Designing an antibody against a RelE/ParE family toxin

An arginine, projecting from a helix beside a stretch of hydrophobic side chains, marked one edge of the binding site on this bacterial type II toxin-antitoxin system RelE/ParE family toxin. The binder was an antibody Fv, numbered sequentially along each chain. All structures and binding outcomes here came from computational prediction, and none was measured.

The target sequence was: MPQIIISAKATRDLKNIREYLLQFNAEAAQKAAVTIIEATNQILTHPMIGKPLEDVPEYREIVRPFGSGSYTIRYRVNFDKIIILGIKHSKEKALYTL

The starting design was: VH: QVQLVQSGAEVKKPGSSVKVSCKASGGFIKLLYVSWVRQAPGQGLEWMGWIAAFFGFDNYAQKFQGRVIITADESSNTAYMELNSLKSEDTAVYYCAKMLLIRRRGGPAVYIGALDIWGQGTMVTVSS VL: DIVLTQTPLSLPVSLGDQASISCRSSQSALQSDGDTYLHWYLQKPGQSPKLLIYKVSNRFSGVPDRFSGSGSGTDFTLKISRVEAEDLGVYFCSQKLEDMQLTFGAGTKLELK

Co-folded model of the target and the binder:
Amino acid sequence: MPQIIISAKATRDLKNIREYLLQFNAEAAQKAAVTIIEATNQILTHPMIGKPLEDVPEYREIVRPFGSGSYTIRYRVNFDKIIILGIKHSKEKALYTL
Amino acid sequence: QVQLVQSGAEVKKPGSSVKVSCKASGGFIKLLYVSWVRQAPGQGLEWMGWIAAFFGFDNYAQKFQGRVIITADESSNTAYMELNSLKSEDTAVYYCAKMLLIRRRGGPAVYIGALDIWGQGTMVTVSS
Amino acid sequence: DIVLTQTPLSLPVSLGDQASISCRSSQSALQSDGDTYLHWYLQKPGQSPKLLIYKVSNRFSGVPDRFSGSGSGTDFTLKISRVEAEDLGVYFCSQKLEDMQLTFGAGTKLELK
Repeated sequence: MPQIIISAKATRDLKNIREYLLQFNAEAAQKAAVTIIEATNQILTHPMIGKPLEDVPEYREIVRPFGSGSYTIRYRVNFDKIIILGIKHSKEKALYTL
Repeated sequence: QVQLVQSGAEVKKPGSSVKVSCKASGGFIKLLYVSWVRQAPGQGLEWMGWIAAFFGFDNYAQKFQGRVIITADESSNTAYMELNSLKSEDTAVYYCAKMLLIRRRGGPAVYIGALDIWGQGTMVTVSS
Repeated sequence: DIVLTQTPLSLPVSLGDQASISCRSSQSALQSDGDTYLHWYLQKPGQSPKLLIYKVSNRFSGVPDRFSGSGSGTDFTLKISRVEAEDLGVYFCSQKLEDMQLTFGAGTKLELK
């Protein structure tokens, strides 16, 4: 089983997601936690499951449905380690493109 | 397979504190929901609280609110339970246990509150 | 404040007997999502508890099919069709509440006559 490292950015992303969702209800925050934990376990089981990024092919992304959008987990594989680089919701990205 | 190994037995005086450790192997403590359950001699099981460190969630039984602190350390892959202001009635075996995550049909998985992997227990004796 | 009441507190048996243990919840255990999070554990002498049944009737991995769980609402039952020596110990029911709190019944000791 590969080791997992959570980057400082991913740690902050998780905190922001939790704080945002708790403003609405604890159930939504619980479901987000489950979605992201399951996706992380899939990456640990199948490190090459994510799509390589065009600009940085060492980086990979996995997308999982949540609410009316999705969460994207960006990571890289470094031999026997998996580094979680960031976690982002699709609605956040859509708002930035407007 | 996840395994949970706890620290050794402790003898404490009333008014002191105890910190019991729970080290994970075969998995990452941060990705688990870890519960703490105690059992006084000859008595039943009593839930104390749980932590889900990855998202920073915790939950405490009201009886222990303010006296128990549950934490997790990623670097050592270890969860901790600290119980303060010990009394003789706190004499018990303290267990850590992992919460079971079950996939539901047509939806995301759910933490169901069942505890599927248990540590071996840590006897804490509080006596004057 | 949900209380799980187990009966009997002690159940003397002979090997090969059927055994039935009751767990009653002080309020309906059906949650708002339509599921019931009631579970059963066995604790053998000197050991940690082990999960037997989750969500009323689902056997956990490695649990023999002589164990079965049933019930709904407030009333739940664990049955053992033919008691073996390895089944002796204390049985606990447990429930996850809507707020993710956990609670346990007081236990039922399955012991030889």

The heavy-chain CDR loops made most of the initial contacts, reaching the target's helices and its N-terminal segment. Each mutant was built on, and compared with, the best design so far, called the parent sequence.

The first swap was heavy-chain F57W in CDR-H2, where the phenylalanine lay against target R18, A29, Q30 and A33. The mutant was predicted to bind less strongly than the parent sequence and was dropped. Tryptophan kept the other contacts but lost target A33, suggesting that the larger ring could not sit as close to the helix.

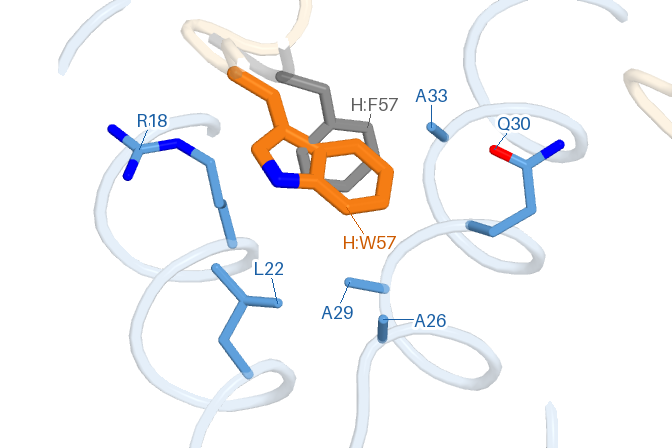
Heavy-chain F57W near target R18, A29, Q30 and A33, with the old side chain gray, the new one orange and target residues blue. Throughout, dashed lines are the polar contacts of just the one model drawn; the text counts only contacts that most of the models share.

Heavy-chain F55L was paired with light-chain M100L. The phenylalanine touched target L14, I17, R18, A32, A33 and I36, with a backbone hydrogen bond to R18, while the methionine grazed target Q30. Relative to the parent sequence, the pair made a far poorer predicted binder and was discarded. No reliable pose emerged, so neither swap could be blamed individually.

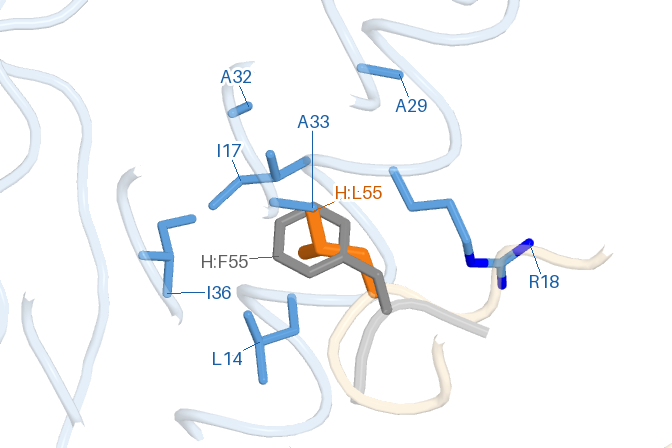
Heavy-chain F55L among target L14, I17, R18, A33 and I36.

Heavy-chain W50N replaced a CDR-H2 tryptophan that only brushed target Q30. With it in place, the binder fell far short of the parent sequence in the prediction and was set aside. Its position on the target was uncertain. So light a contact did not explain the loss; the tryptophan may have supported the surrounding loops.

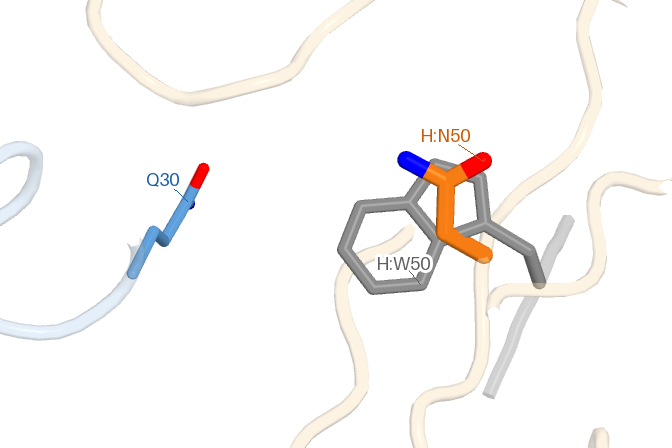
Heavy-chain W50N beside target Q30.

Heavy-chain F28Y and V110A came together. The CDR-H1 phenylalanine rested on target M1, Q3, I4 and L44, and the CDR-H3 valine had no steady contact. Predicted binding was on par with that of the parent sequence, which was retained. Tyrosine hydrogen-bonded to the backbone of target P2 but lost Q3, possibly an even trade, and alanine just reached target V34.

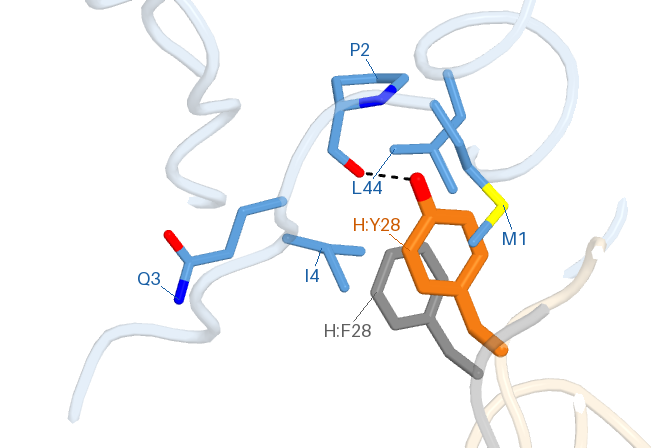
Heavy-chain F28Y with target M1, P2, Q3, I4 and L44.

Heavy-chain G27W put a large side chain on a CDR-H1 position that had no consistent contact. Upon this swap, the complex was predicted to form more readily, and the mutant became the parent sequence. Tryptophan covered target M1, N41, L44 and T45 and hydrogen-bonded to N41. A broad ring with a hydrogen-bond donor probably suited this unused patch of mixed hydrophobic and polar surface.

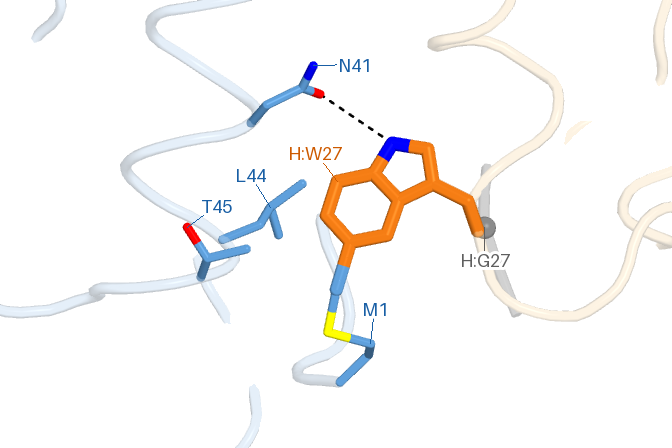
Heavy-chain G27W with target M1, N41, L44 and T45.

Heavy-chain F54L and F55L shrank two neighboring CDR-H2 rings. The first touched target I6, L14 and T40, and the second still lay between target L14, I17, R18, A32, A33 and I36. Bearing both swaps, the binder was predicted to bind less strongly, and they were not kept. Heavy-chain L54 met target L14, I36 and I37 but lost I6 and T40, while heavy-chain L55 packed only against target L14 and A33. Together they may have left the hydrophobic surface underfilled.

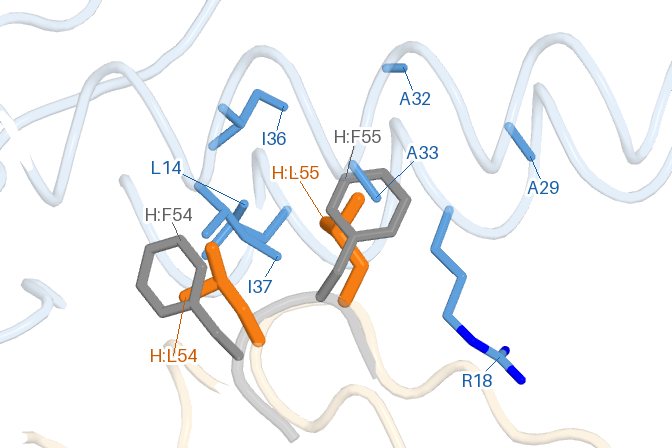
Heavy-chain F54L and F55L near target L14, R18, A33, I36 and I37.

Heavy-chain F55L was next combined with heavy-chain V110A. The phenylalanine had the same contacts as before, and the valine now skimmed target V34. This mutant was predicted to bind more strongly than the parent sequence and replaced it. Leucine nestled against target L14, I17, A33, I36 and I37, alanine remained marginal, and heavy-chain L31, Y33 and W50 gained contacts. Leucine may have fitted well while heavy-chain F54 kept its ring, although neither swap was tested alone.

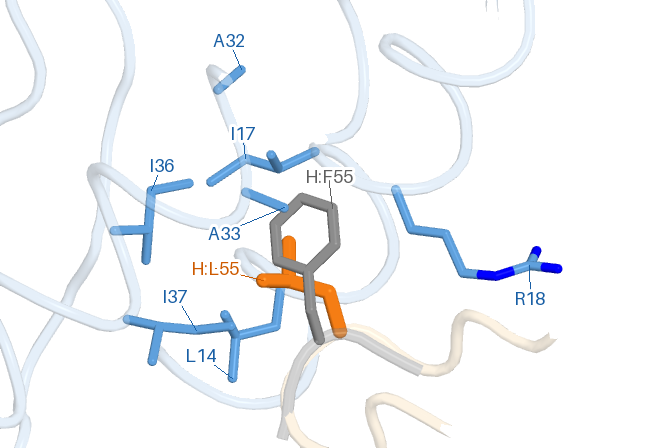
Heavy-chain F55L among target L14, I17, A33, I36 and I37.

Heavy-chain F57N was paired with light-chain D99G. The ring lay on target R18, L21, Q30 and A33, and the aspartate scarcely met target A26. The pair made a much poorer predicted binder than the parent sequence and was rejected. No dependable pose was found. A small polar amide would be a poor substitute for the ring's packing, though the glycine could also have loosened CDR-L3.

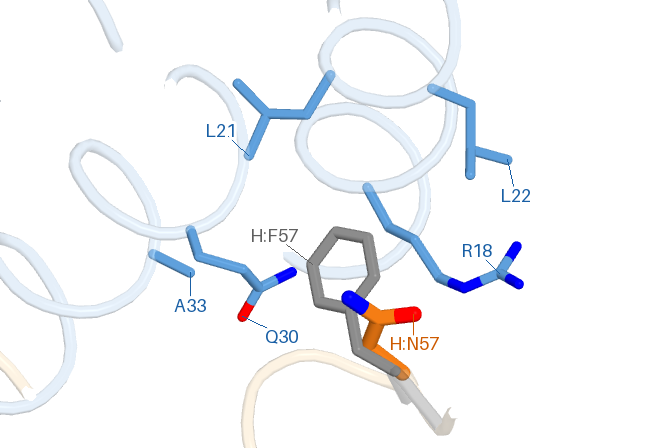
Heavy-chain F57N, laid onto the parent's pose, near target R18, L21, Q30 and A33.

Heavy-chain G56E altered a CDR-H2 glycine that made a backbone hydrogen bond with target R18. With glutamate there, the binder greatly underperformed the parent sequence in the prediction, and the swap was dropped. The complex could not be placed with confidence. An acid beside an arginine looks attractive, but this loop may have needed a backbone shape that glycine adopts most easily.

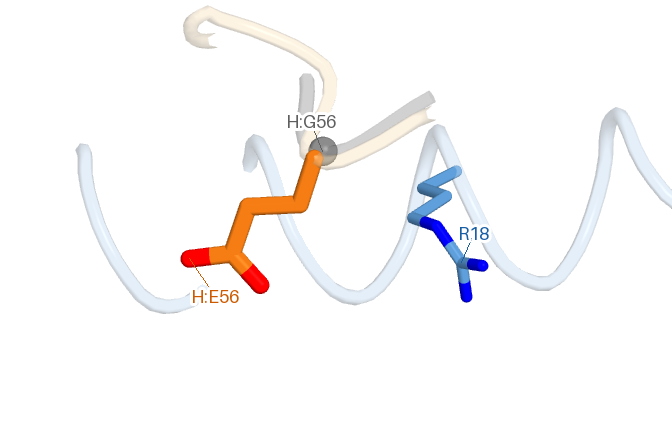
Heavy-chain G56E, laid onto the parent's pose, beside target R18.

Heavy-chain F28I changed the ring resting on target M1, I4 and L44. Predicted binding was far weaker than that of the parent sequence, which stayed in place. There was no trustworthy pose to inspect. Isoleucine is hydrophobic too, but its shorter, branched side chain probably could not cover the same surface.

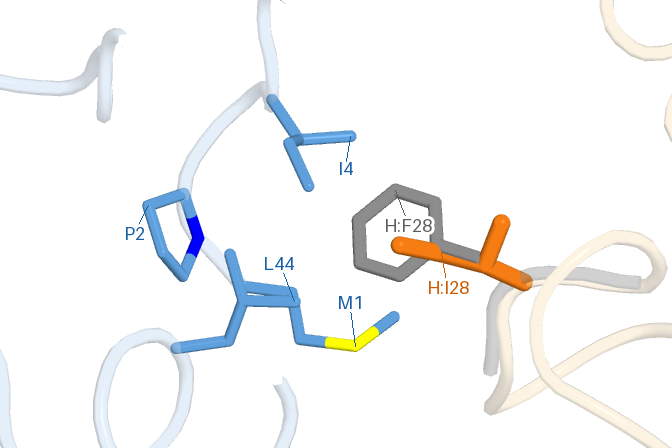
Heavy-chain F28I, laid onto the parent's pose, near target M1, I4 and L44.

Heavy-chain F54M and G56D changed the ring touching target I6, L14, I37 and T40 and the glycine bonded to target R18. The complex was predicted to form much less readily, and both swaps were discarded. Methionine lost target I6, while aspartate kept the backbone bond but formed no salt bridge. Poorer filling, loop strain or both could have been responsible.

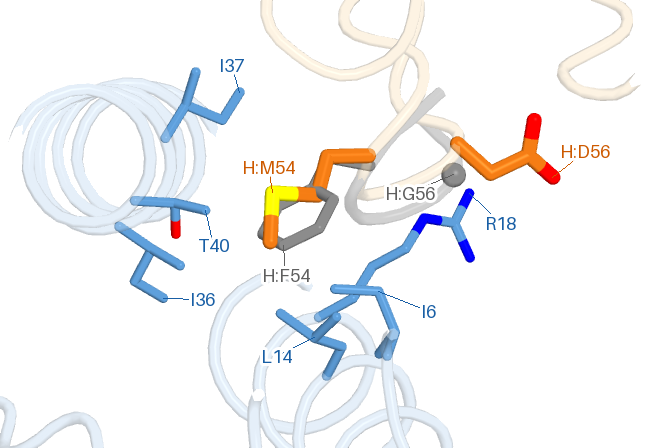
Heavy-chain F54M and G56D near target I6, L14, R18, I37 and T40.

Heavy-chain Y33R replaced a CDR-H1 tyrosine that hydrogen-bonded to target Q30 and leaned on Q30 and V34. Bearing arginine, the binder was predicted to bind far less strongly, and the swap was not kept. No convincing pose was obtained. A flexible, charged side chain was probably a poor replacement for a ring that both packed and presented a hydroxyl.

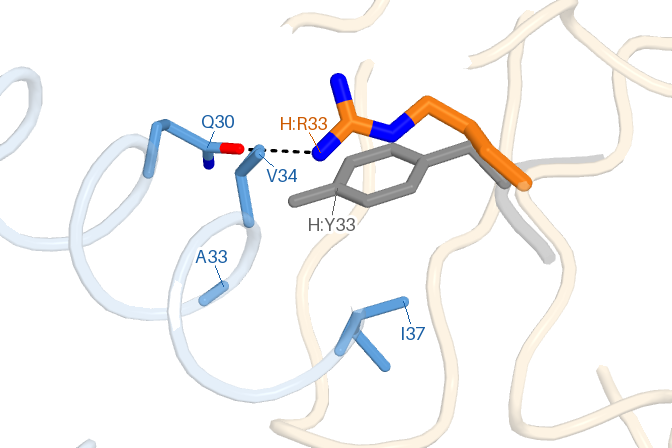
Heavy-chain Y33R near target Q30 and V34.

Heavy-chain F28Y returned alongside light-chain D33P. The phenylalanine touched target M1, I4 and L44, while the CDR-L1 aspartate formed a salt bridge with target K31 but sat near the like charge of target E27. The mutant was predicted to bind more strongly and became the parent sequence. Tyrosine kept the packing and bonded to the backbone of target P2. Proline made no steady contact, and light-chain E98 no longer lay near target E27. Relief of repulsion may have contributed, since the earlier tyrosine mutant had shown no gain, but the two swaps were not separated.

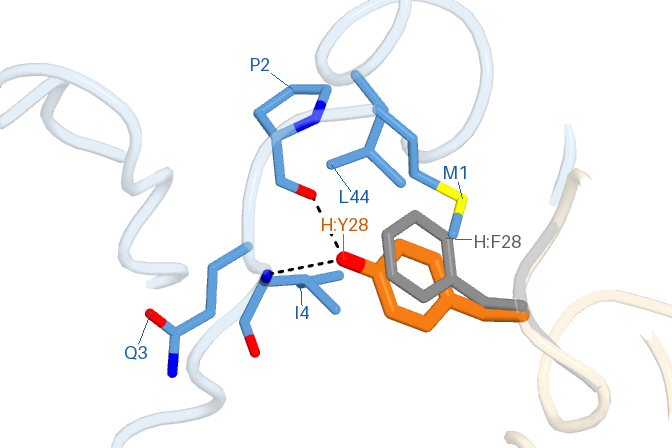
Heavy-chain F28Y with target M1, P2, I4 and L44.

Heavy-chain Y28P and R103W removed that tyrosine, with its packing and its bond to target P2, and a CDR-H3 arginine salt-bridged to target E38. Relative to the parent sequence, they made a far poorer predicted binder and were dropped. Proline held target I4 and L44 but lost M1 and P2, and tryptophan lay on target N41, Q42 and T45. The new packing apparently did not repay the lost interactions.

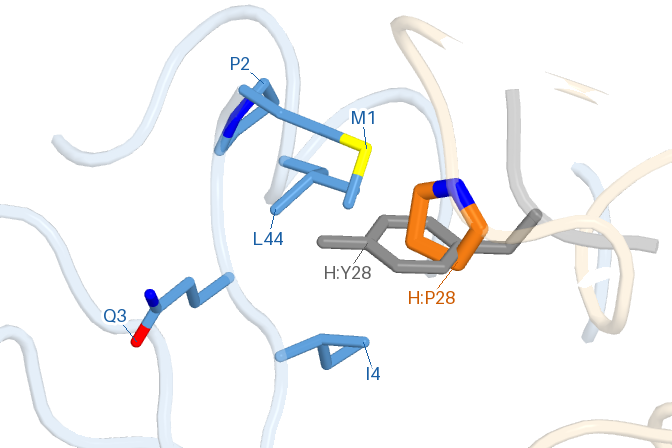
Heavy-chain Y28P near target M1, P2, I4 and L44.

Heavy-chain Y33F and G107T changed the tyrosine that touched and hydrogen-bonded to target Q30, and a CDR-H3 glycine with no steady contact. With both in place, the binder underperformed the parent sequence in the prediction and was set aside. Phenylalanine still touched target Q30 but could not bond to it, and threonine found no partner. The missing hydroxyl was a plausible cause, though threonine may have altered its loop.

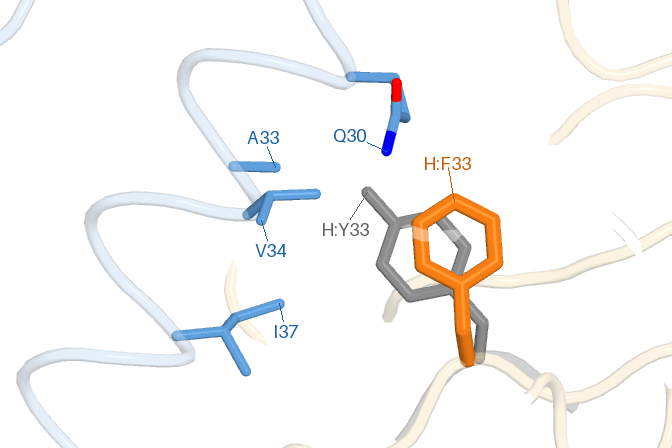
Heavy-chain Y33F near target Q30 and V34.

Heavy-chain Y28V was paired with light-chain K96H. The tyrosine engaged target M1, P2, I4 and L44, and the CDR-L3 lysine formed a salt bridge with target E27. Predicted binding was much weaker than that of the parent sequence, so neither swap was retained. The pose was unresolved. Valine lacks the ring's reach and histidine is shorter and mostly uncharged, so either could have hurt.

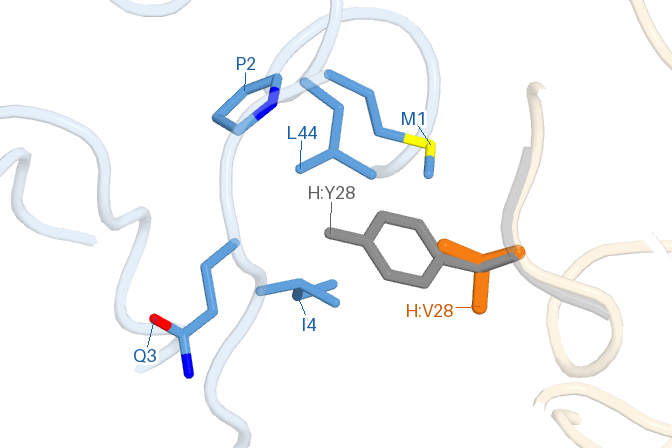
Heavy-chain Y28V, laid onto the parent's pose, near target M1, P2, I4 and L44.

Heavy-chain F54L and P108G changed the ring on target I6, L14, I37 and T40, and a CDR-H3 proline without steady contact. The complex was predicted to form far less readily, and the parent sequence stood. Leucine touched only target L14 and I37, and glycine made no lasting contact. As in the other mutants at heavy-chain position 54, target I6 was lost, suggesting that the ring's reach mattered, though added CDR-H3 flexibility could also have counted.

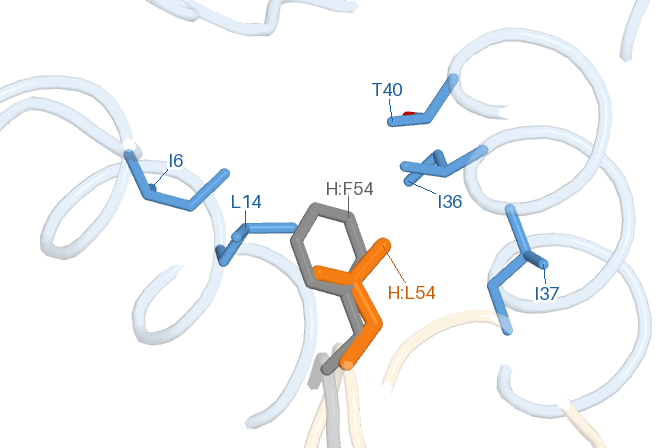
Heavy-chain F54L near target I6, L14, I37 and T40.

The best design overall carried heavy-chain G27W, F28Y, F55L and V110A with light-chain D33P. It was predicted to bind far better than the starting design, with a confidently modelled interface.

Its sequence was: VH: QVQLVQSGAEVKKPGSSVKVSCKASGWYIKLLYVSWVRQAPGQGLEWMGWIAAFLGFDNYAQKFQGRVIITADESSNTAYMELNSLKSEDTAVYYCAKMLLIRRRGGPAAYIGALDIWGQGTMVTVSS VL: DIVLTQTPLSLPVSLGDQASISCRSSQSALQSPGDTYLHWYLQKPGQSPKLLIYKVSNRFSGVPDRFSGSGSGTDFTLKISRVEAEDLGVYFCSQKLEDMQLTFGAGTKLELK

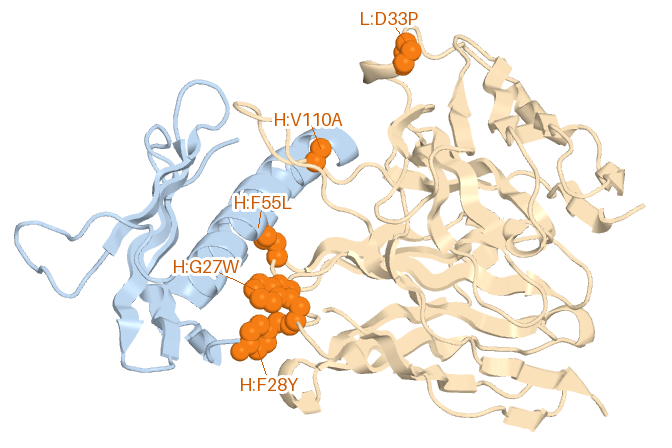
The whole final complex, with the target pale blue, the binder pale orange and the side chains that differ from the start as orange spheres.

The predictions favored aromatic coverage around the target's N-terminus: tryptophan at heavy-chain 27 against target M1, N41, L44 and T45, the only gain traced to a single swap, and tyrosine or phenylalanine at heavy-chain 28. Across the hydrophobic surface of target I6, L14, I17, A33 and I37, they favored phenylalanine, leucine, glycine and phenylalanine at heavy-chain 54 to 57, with the loop's backbone bonded to target R18. Beside target Q30, they favored tyrosine at heavy-chain 33 and tryptophan at heavy-chain 50. The best design also kept positive charges at heavy-chain 103 and light-chain 96, facing target E38 and E27, and shed the acid at light-chain 33.

The predictions argued against non-aromatic residues at heavy-chain 28 or 54, acids at heavy-chain 56, a larger ring or small polar residue at heavy-chain 57, and giving up the hydrogen bond to target Q30 or the salt bridges to target E27 and E38. Several of these cautions rested only on paired swaps and remained less certain.